The starting design is an 85-residue minibinder that lays its second and third helices against a tetrapyrrole methylase domain-containing protein from Bacteroidota.

Target sequence: MNGQLYLIPAPIGANPTTNTLTPHGLEMVRQLRYFAVENARSARRYLSALGMPVPITELSVELVDKNTDVASLPSILAPVLAGSSMGIISEAGCPGIADPGALLVELAHAEGIEVIPLPGPSSILMALMASGLNGQSFAFNGYLPIERGERRHRLRELEGRATREGQTQAFIETPYRNDKLLEEILQSLRPATRLTIAYGIDTKGGWIRTRSVSDWRRAKPNLGKVPTVFAIL

Starting design: MRPVREFRRFLEEEGPSLETLKAIKAVGQDAFRFVVKLERRVRASPSGDEELLKEVEEARRIVFRMLMVLDEYEAEVEEEEKRRQ

A model of the two together, with the target as the first chain:
Amino acid sequence: MNGQLYLIPAPIGANPTTNTLTPHGLEMVRQLRYFAVENARSARRYLSALGMPVPITELSVELVDKNTDVASLPSILAPVLAGSSMGIISEAGCPGIADPGALLVELAHAEGIEVIPLPGPSSILMALMASGLNGQSFAFNGYLPIERGERRHRLRELEGRATREGQTQAFIETPYRNDKLLEEILQSLRPATRLTIAYGIDTKGGWIRTRSVSDWRRAKPNLGKVPTVFAIL
Amino acid sequence: MRPVREFRRFLEEEGPSLETLKAIKAVGQDAFRFVVKLERRVRASPSGDEELLKEVEEARRIVFRMLMVLDEYEAEVEEEEKRRQ
């Protein structure tokens, strides 16, 4: 009988673990002994803060990040096929969205392993909820290209899609490039386009605001190195 | 999966060295990377050949299970050798 694969939310801000998992989710995580994680140090710190009933050193913690060889995934899932449940932990928010974590979840489905997402924070959904943009039709586009010309082209493409489809387009950037991205958004997109800036979600100084591009041009914020979610419509 | 079960018994009976296990595993890992890429390309194909996709998915599952058995057995052999030191 297979074990189950739990997708374990991780903190998205500076807040303690008590704001990340429901009591039921915490109970389920405390029963696990096997974990696949994007960052071993962060995950061990998180699990320690959750109050695991065994020493952290006794837990099986396997690294599954962007550098992980996909051919290692069968051995990582082997305990689940043998009947032990496993948790997946991302560095922040909800796991299983990008490869190889997404491939790990895909393989679990193919092997008949039940995949169970635990309730928890998602900065993308929190930004959408507070944006006032269309939450009934949206697309998350991940990170935009690093190269400036490609990024400008992508931004205009997303704006076009938003207009044609009535669909909110959400995306993110690495924090130290947020101010450059904001500048390019304001230079490249139409004045009437609405832009949501969701700054520092779930942190003390965080805020979420939607204004037109033209309104933002008149009062551009400094985002610094604080995680930010962007959305346009 | 009967072939995977027979493979496990074979490993136990023949007792291949860690060097041999690692060589076999490396070939299996290459096969897994290939079949995963192939599956993605077939799934994205406009033709929508459902029979081909099923065949590729079965091949992936076979390689997946083979690697799992190899890794489990390799771990058992490594642990046995450490105890003898």
């Amino acid at each position: 009988m297979n074990g189950q694969l739990y997708l374990i939310p991780a903190p998205i801000g500076a807040n303690p673990t008590t704001n990340t998992l429901t009591p039921h989710g915490l109970e389920m995580v405390r029963q696990l002994r096997y974990f696949a994680v994007e960052n071993a140090r962060s995950a061990r710190r998180y699990l320690s803060a959750l109050g695991m009933p065994v020493p952290i050193t006794e837990l099986s913690v396997e690294l599954v990040d962007k550098n992980t060889d996909v051919a290692s995934l069968p051995s990582i899932l082997a305990p689940v096929l043998a009947g032990s449940s496993m948790g997946i932990i991302s560095e922040a928010g909800c796991p299983g969205i990008a490869d190889p974590g997404a491939l790990l979840v895909e393989l679990a489905h193919a092997e008949g392993i039940e995949v169970i997402p635990l309730p928890g924070p998602s900065s993308i959904l929190m930004a959408l909820m507070a944006s006032g943009l269309n939450g009934q039709s949206f697309a998350f586009n991940g990170y935009l290209p690093i190269e400036r010309g490609e990024r400008r082209h992508r931004l205009r493409e997303l704006e076009g899609r938003a207009t044609r489809e009535g669909q909110t387009q959400a995306f993110i950037e690495t924090p130290y490039r947020n101010d450059k991205l904001l500048e390019e958004i304001l230079q490249s997109l139409r004045p009437a386009t609405r832009l949501t800036i969701a700054y520092g979600i779930d942190t003390k100084g965080g805020w979420i605001r939607t204004r037109s591009v033209s309104d933002w041009r008149r009062a551009k914020p400094n985002l610094g190195k604080v995680p930010t979610v962007f959305a346009i419509l | 999966m009967r072939p995977v079960r027979e493979f496990r018994r074979f490993l136990e009976e023949e007792g291949p060295s860690l060097e041999t296990l690692k060589a076999i595993k490396a070939v299996g890992q290459d096969a897994f990377r290939f079949v995963v890429k192939l599956e993605r390309r077939v799934r994205a194909s406009p033709s929508g050949d459902e029979e081909l996709l099923k065949e590729v998915e079965e091949a992936r599952r076979i390689v997946f299970r083979m690697l799992m058995v190899l890794d489990e057995y390799e771990a058992e052999v490594e642990e046995e050798e450490k105890r003898r030191q």

The binder's Phe32, Phe64, Leu67 and Met68 cover a nonpolar patch that includes target Pro74, Leu81 and Leu107. Around it, the binder's Arg33, Arg40 and Arg65 form salt bridges with acidic target residues.

All structures and outcomes here are computed, not measured, with each effect judged by comparing predicted interfaces. Every candidate makes one or more mutations in the incumbent, the best binder so far.

## Candidate 1: position 33

Problem: Arg33 forms a salt bridge with target Asp69 and rests against target Ala71. Would isoleucine in place of Arg33 disrupt binding?

Solution: Yes, predicted binding is severely disrupted, and the starting design stays. The candidate has no reliable placement on the target. Isoleucine is short and uncharged, so losing the salt bridge is a likely cause.

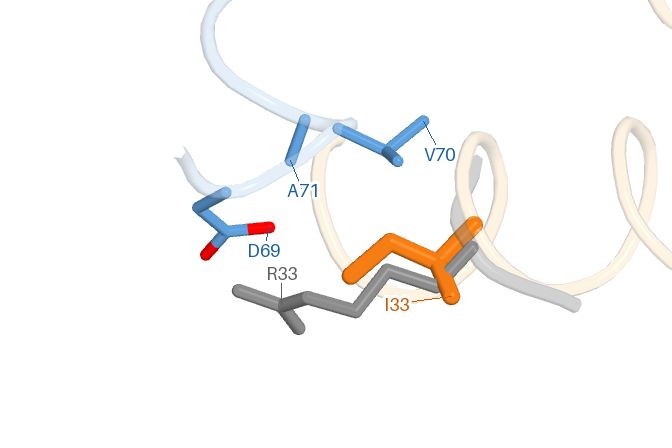
Isoleucine (orange) in place of Arg33 (gray), with target Asp69, Val70 and Ala71 in blue. The close-ups each come from a single predicted structure, whose polar contacts are dashed; the text goes by what most predictions agree on, which may be fewer bonds.

## Candidate 2: position 28

Problem: Gly28, in helix 2, makes no lasting contact with the target. Would valine in place of Gly28 be worth keeping?

Solution: Yes, predicted binding improves, and this becomes the incumbent. Val28 makes no lasting contact either, so contacts do not explain the gain. Replacing a flexible glycine may steady the helix.

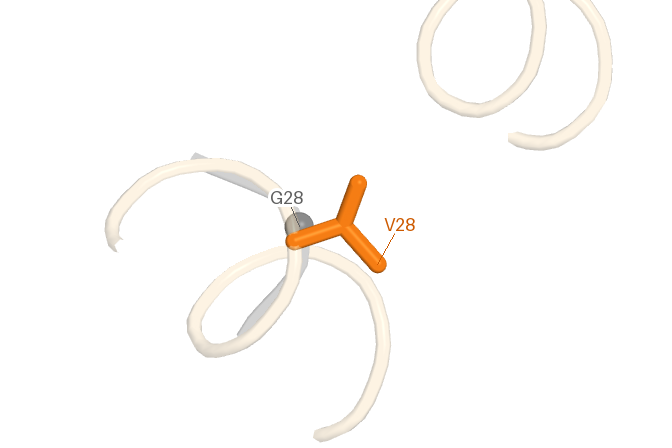
Valine in place of Gly28, with no target residue near enough to draw.

## Candidate 3: position 68

Problem: Met68, in helix 3, lies against target Pro74, Ala78 and Leu81. Is binding worse or better with phenylalanine in place of Met68?

Solution: Neither; the prediction is about the same, and methionine stays. The ring meets target Ala78 and Leu81 but misses Pro74, suggesting that extra bulk buys nothing here.

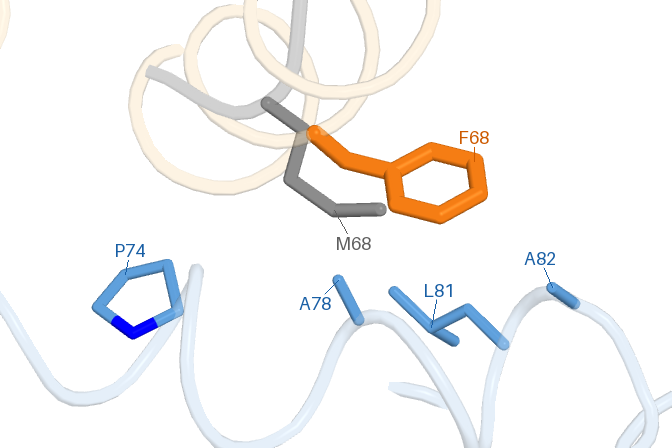
Phenylalanine in place of Met68, with target Pro74, Ala78, Leu81 and Ala82.

## Candidate 4: positions 32, 33, 40 and 71

Problem: Phe32 touches target Val70, Ala71, Pro74 and Leu107. Arg33 pairs with target Asp69, Arg40 pairs with target Asp99 and Glu106, and Asp71 hydrogen-bonds to target Ser75. Would tyrosine in place of Phe32, lysine in place of Arg33, serine in place of Arg40 and glutamate in place of Asp71 disrupt binding?

Solution: Yes, predicted binding falls sharply, and the incumbent stands. No dependable bound arrangement emerges. A hydroxyl on the nonpolar patch or lost charge pairing could be responsible, but no single mutation can be blamed.

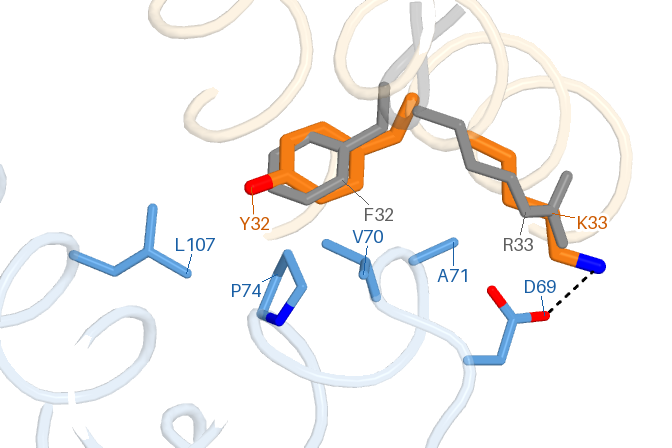
Tyrosine in place of Phe32 and lysine in place of Arg33, with target Asp69, Val70, Ala71, Pro74 and Leu107.

## Candidate 5: position 43

Problem: Arg43, in helix 2, forms a salt bridge with target Glu106. Would alanine in place of Arg43 be worth keeping?

Solution: Not especially; computed binding barely changes, and arginine stays. Alanine loses the contact, which may be dispensable because the binder's Arg40 also pairs with that glutamate.

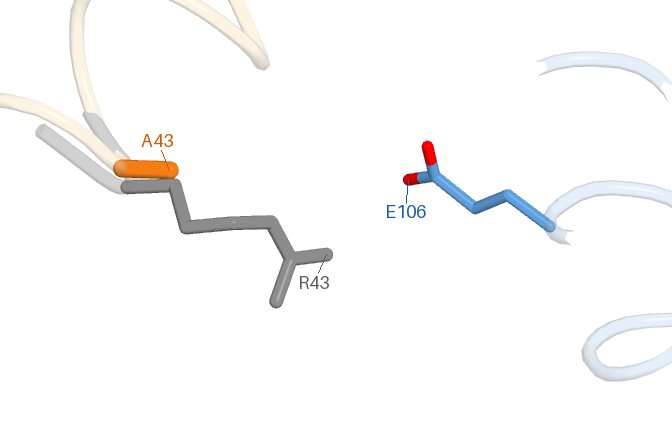
Alanine in place of Arg43, with target Glu106.

## Candidate 6: positions 32, 60, 61 and 67

Problem: Phe32 and Leu67 both touch target Pro74, Arg60 leans on target Leu107, and Arg61 pairs with target Glu111. Is binding worse or better with tyrosine in place of Phe32, glutamate in place of Arg60, isoleucine in place of Arg61 and alanine in place of Leu67?

Solution: Far worse in the prediction, so none is kept. The binder cannot be placed with confidence. Together, the mutations plausibly thin the nonpolar contact and make helix 3 less attractive to an acidic surface.

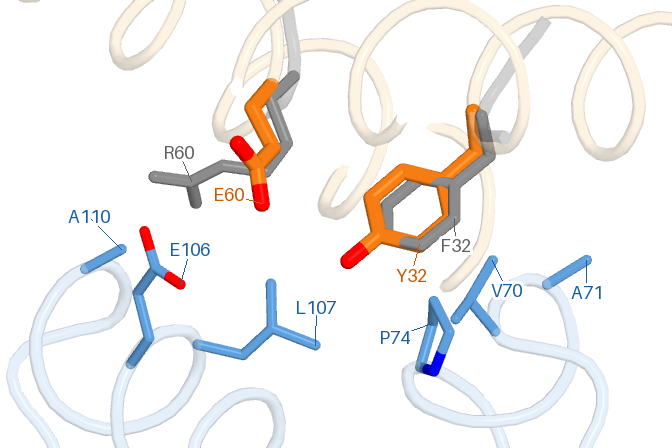
Tyrosine in place of Phe32 and glutamate in place of Arg60, with target Val70, Pro74, Glu106 and Leu107.

## Candidate 7: position 61

Problem: Arg61 reaches from helix 3 to pair with target Glu111. Would leucine in place of Arg61 disrupt binding?

Solution: Yes, modelled binding weakens, and the incumbent holds. Leucine only grazes target Ala110 and Glu111. The binder's Arg65 settles against that glutamate, but its Arg60 leaves target Leu107, its Asp71 loses target Ser75, and its Glu57 nears the like-charged target Glu106. Both the missing bridge and these shifts may contribute.

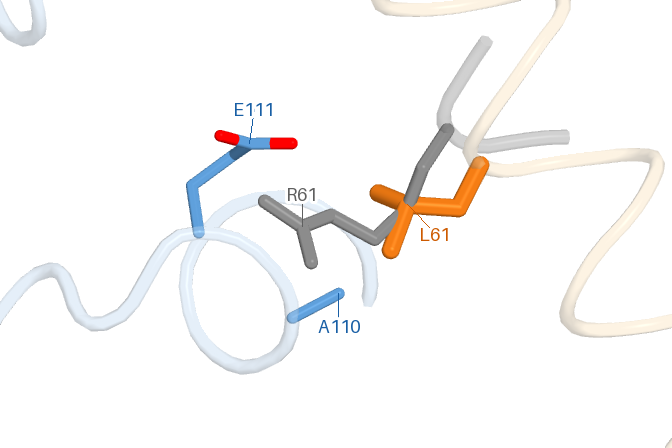
Leucine in place of Arg61, with target Ala110 and Glu111.

## Candidate 8: position 64

Problem: Phe64, in helix 3, nestles among target Pro74, Leu77, Leu81, Leu107 and Glu111. Would lysine in place of Phe64 be worth keeping?

Solution: No, predicted binding declines steeply, and no trustworthy complex results. Lysine probably fails both by removing the ring and by bringing a charge among leucines.

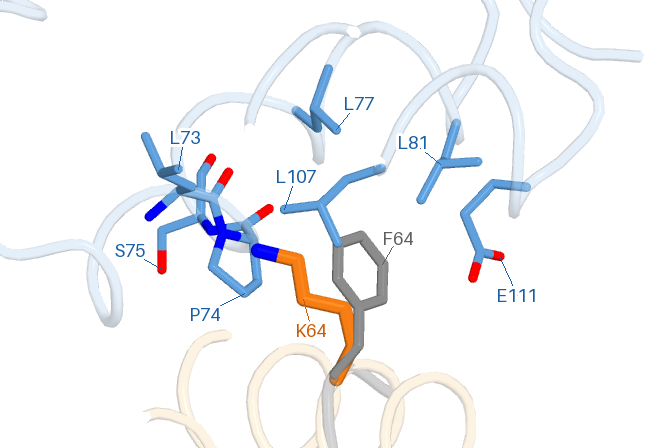
Lysine in place of Phe64, overlaid on the incumbent's pose, with target Pro74, Leu77, Leu81, Leu107 and Glu111.

## Candidate 9: positions 32, 33, 40 and 64

Problem: Phe32 and Phe64 cover the nonpolar patch, while Arg33 and Arg40 pair with neighbouring target acids. Is binding worse or better with glycine in place of Phe32, methionine in place of Arg33, aspartate in place of Arg40 and asparagine in place of Phe64?

Solution: Much worse, as computed, and the incumbent remains. The binder's position becomes uncertain. Losing both rings and both positive charges likely undermines the interface, though the effects cannot be separated.

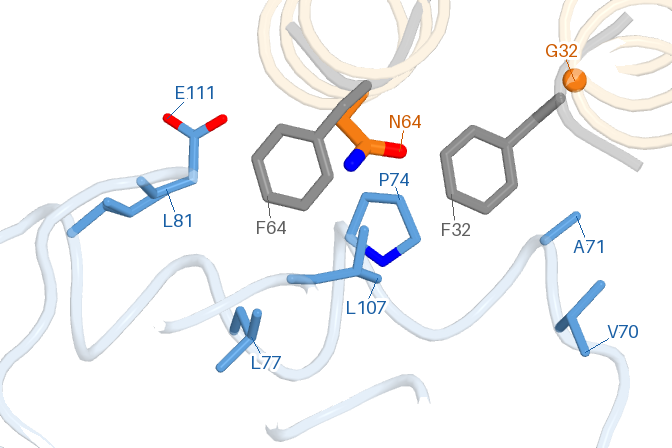
Asparagine in place of Phe64 and glycine in place of Phe32, overlaid on the incumbent's pose, with target Val70, Pro74, Leu81 and Leu107.

## Candidate 10: position 40

Problem: Arg40, in helix 2, bridges target Asp99 and Glu106. Would lysine in place of Arg40 disrupt binding?

Solution: No, predicted binding looks undisturbed, though the incumbent keeps arginine. Lysine pairs with target Asp99 alone, so a positive charge reaching this acidic area may suffice.

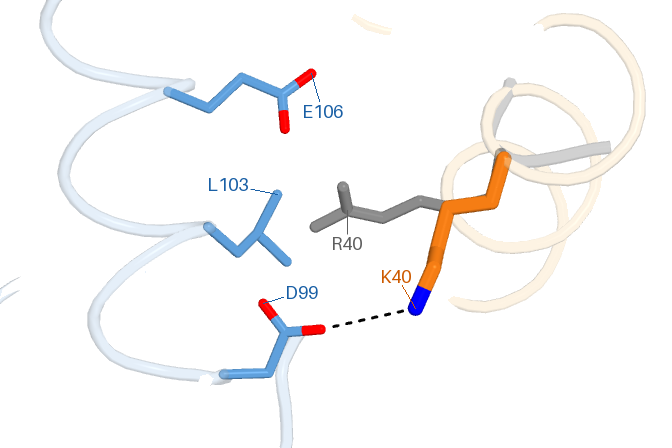
Lysine in place of Arg40, with target Asp99, Leu103 and Glu106.

## Candidate 11: positions 40, 61, 64 and 68

Problem: Arg40 and Arg61 make salt bridges to the target, while Phe64 and Met68 share target Pro74 and Leu81. Would isoleucine in place of Arg40, lysine in place of Arg61, proline in place of Phe64 and tryptophan in place of Met68 be worth keeping?

Solution: No, expected binding drops greatly, with no convincing fit to the target. Proline removes the ring and could distort helix 3, although the other mutations may share the blame.

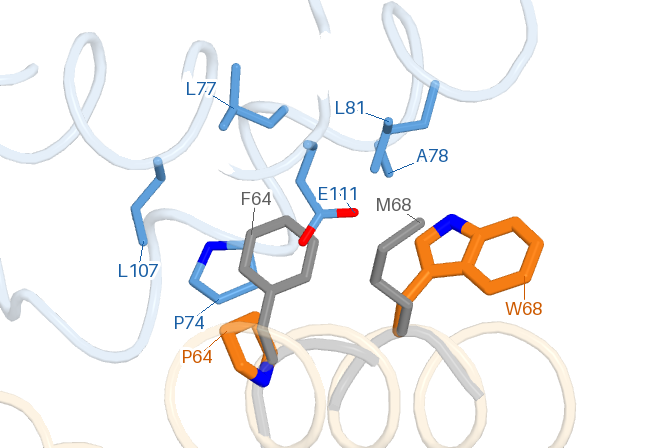
Proline in place of Phe64 and tryptophan in place of Met68, overlaid on the incumbent's pose, with target Pro74, Ala78, Leu81 and Leu107.

## Candidate 12: position 64

Problem: The ring of Phe64 spans target Pro74, Leu77, Leu81, Leu107 and Glu111. Is binding worse or better with leucine in place of Phe64?

Solution: Far worse by prediction, so phenylalanine stays. Leucine no longer reaches target Leu77 or Leu81, and the binder's Arg60 slips off target Leu107. Being nonpolar is apparently insufficient without the ring's reach and shape.

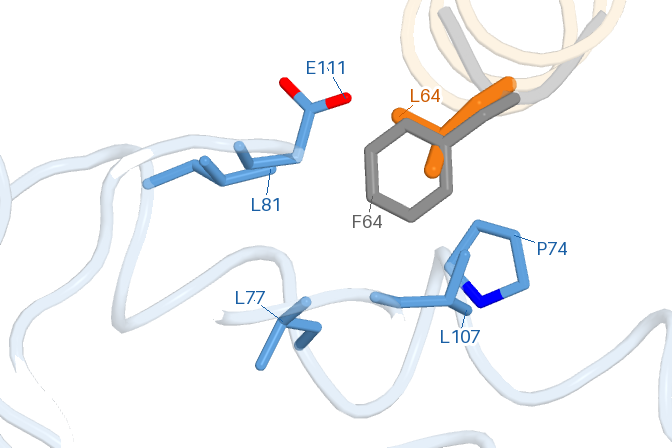
Leucine in place of Phe64, with target Pro74, Leu77, Leu81, Leu107 and Glu111.

## Candidate 13: position 68

Problem: Met68 stretches across target Pro74, Ala78 and Leu81. Would valine in place of Met68 disrupt binding?

Solution: No, it enhances predicted binding, and Val68 joins Val28 in the incumbent. Valine keeps the same partners, and the binder's Arg65 now rests on target Leu81. A compact side chain may cover this spot while leaving its neighbour more room than methionine or phenylalanine does.

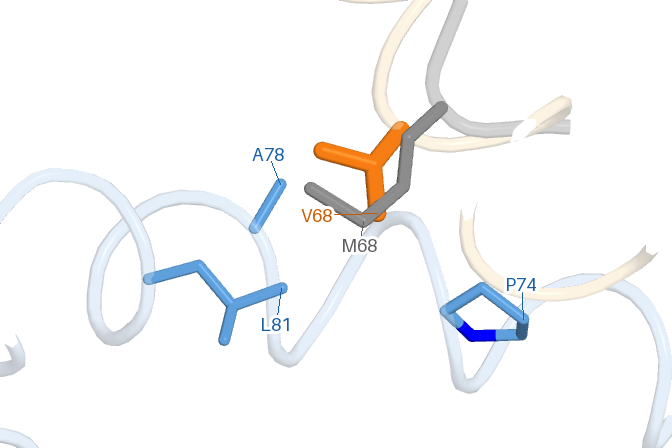
Valine in place of Met68, with target Pro74, Ala78 and Leu81.

## Candidate 14: positions 36, 67, 71 and 72

Problem: Val36 grazes target Leu103, Leu67 touches target Pro74, Asp71 hydrogen-bonds to target Ser75, and Glu72 has no steady partner. Would phenylalanine in place of Val36, isoleucine in place of Leu67, threonine in place of Asp71 and glutamine in place of Glu72 be worth keeping?

Solution: Yes, modelled binding improves, and all four enter the incumbent. Phe36 lies against target Val70 and Leu103, and Ile67 keeps target Pro74. Thr71 retains the hydrogen bond and adds target Ala78, while Gln72 brushes target Ala78 and Ala82.

Elsewhere in the binder, Gln29 gains a hydrogen bond to the backbone of target Ala71, and Arg60 trades target Leu107 for a salt bridge with target Glu111. Glu39 is no longer close to the like-charged target Glu106, and Arg40 loses target Asp99. Broader nonpolar coverage and less negative charge may both help, but the credit belongs to the set.

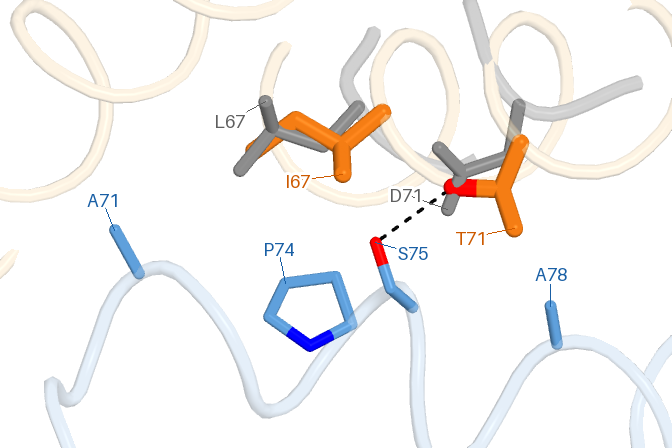
Threonine in place of Asp71 and isoleucine in place of Leu67, with target Ala71, Pro74, Ser75 and Ala78.

## Candidate 15: position 33

Problem: Arg33 still pairs with target Asp69 and touches target Ala71. Is binding worse or better with tyrosine in place of Arg33?

Solution: Worse, as predicted for this pairing, and arginine stays. Tyrosine merely skims target Asp69, Val70 and Ala71. As with isoleucine, an uncharged side chain seems unable to make up for the salt bridge.

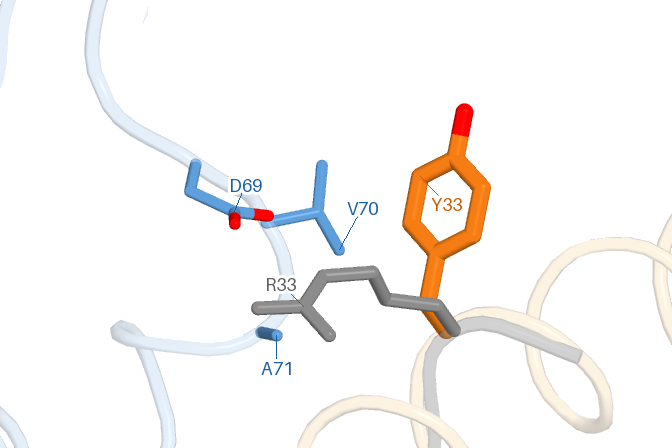
Tyrosine in place of Arg33, with target Asp69, Val70 and Ala71.

## Candidate 16: position 60

Problem: Arg60, in helix 3, now pairs with target Glu111. Would lysine in place of Arg60 disrupt binding?

Solution: No, computed binding is about the same, and the incumbent is retained. Lysine gives up the bridge and lightly touches target Glu106 and Leu107, while the binder's Glu39 again nears target Glu106. The binder's Arg65 gains contact with target Glu111, perhaps compensating.

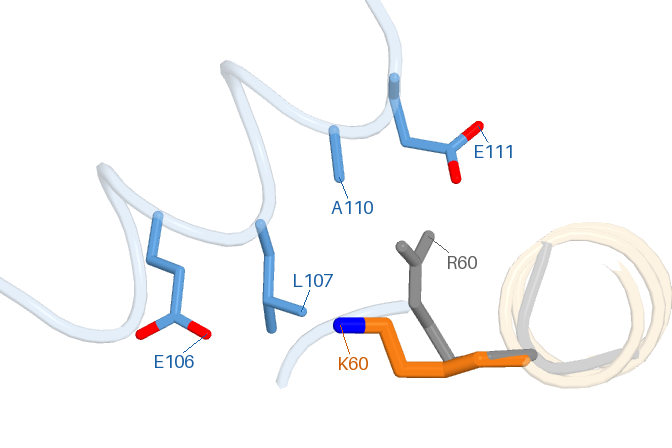
Lysine in place of Arg60, with target Glu106, Leu107, Ala110 and Glu111.

## Candidate 17: positions 29, 33, 40 and 67

Problem: Gln29 hydrogen-bonds to the backbone of target Ala71, Arg33 and Arg40 pair with target Asp69 and Glu106 respectively, and Ile67 touches target Pro74. Would leucine in place of Gln29, lysine in place of Arg33, methionine in place of Arg40 and valine in place of Ile67 be worth keeping?

Solution: No, predicted binding declines sharply. Lys33 and Val67 keep those partners, but Leu29 touches target Ala71 without the hydrogen bond, and Met40 finds no steady contact. The binder's Val68 loses target Pro74, and its Thr71 no longer sits snugly against target Ser75 and Ala78. These losses probably add up.

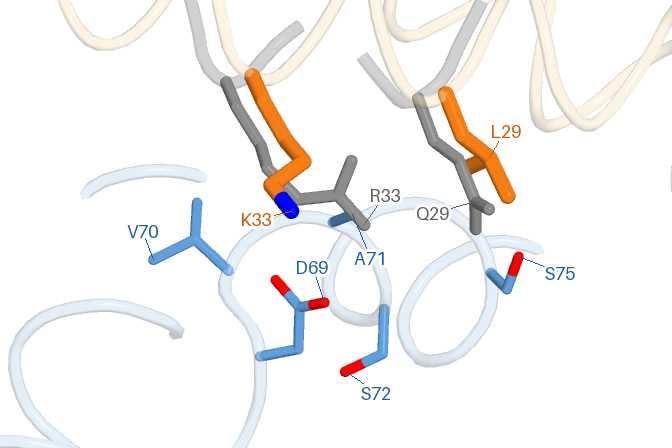
Lysine in place of Arg33 and leucine in place of Gln29, with target Asp69, Val70, Ala71, Ser72 and Ser75.

## The resulting design

The overall best is candidate 14: MRPVREFRRFLEEEGPSLETLKAIKAVVQDAFRFVFKLERRVRASPSGDEELLKEVEEARRIVFRMIVVLTQYEAEVEEEEKRRQ

It carries Val28, Phe36, Ile67, Val68, Thr71 and Gln72. Its interface is confidently modelled, and its predicted binding is far better than the starting design's.

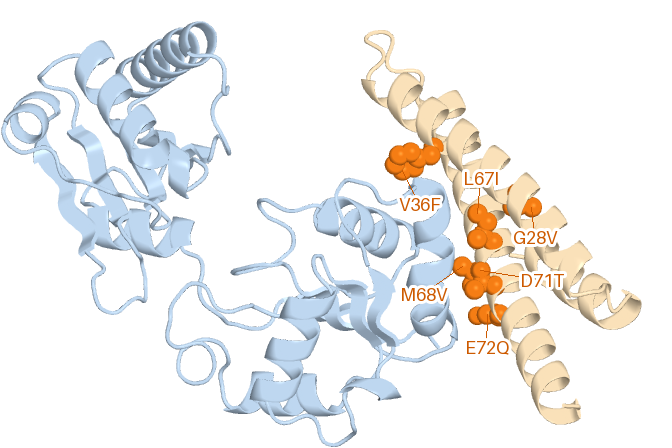
The final complex, with the target pale blue, the binder pale orange and side chains that differ from the start as orange spheres.

What does this target want from a binder? At the centre, the predictions favor phenylalanine at binder position 64, reaching target Leu77 and Leu81, with a compact valine at 68. The binder's Phe32, Phe36 and Ile67 extend the nonpolar cover, and its Lys25, Gln29 and Thr71 supply hydrogen bonds, though none of these is tested alone. Valine is favored over glycine at 28 despite lacking steady target contact.

Around the rim, the predictions favor positive charge, most clearly arginine at binder position 33, facing target Asp69. Arginine also beats leucine at 61, although in the final design the binder's Arg60 and Arg65 are the ones pairing with target Glu111. Binder positions 40 and 60 tolerate lysine, and 43 tolerates alanine. The changes to avoid, by these predictions, are shrinking or charging the side chain at 64, removing the charge at 33 or 61, and giving up several polar contacts at once.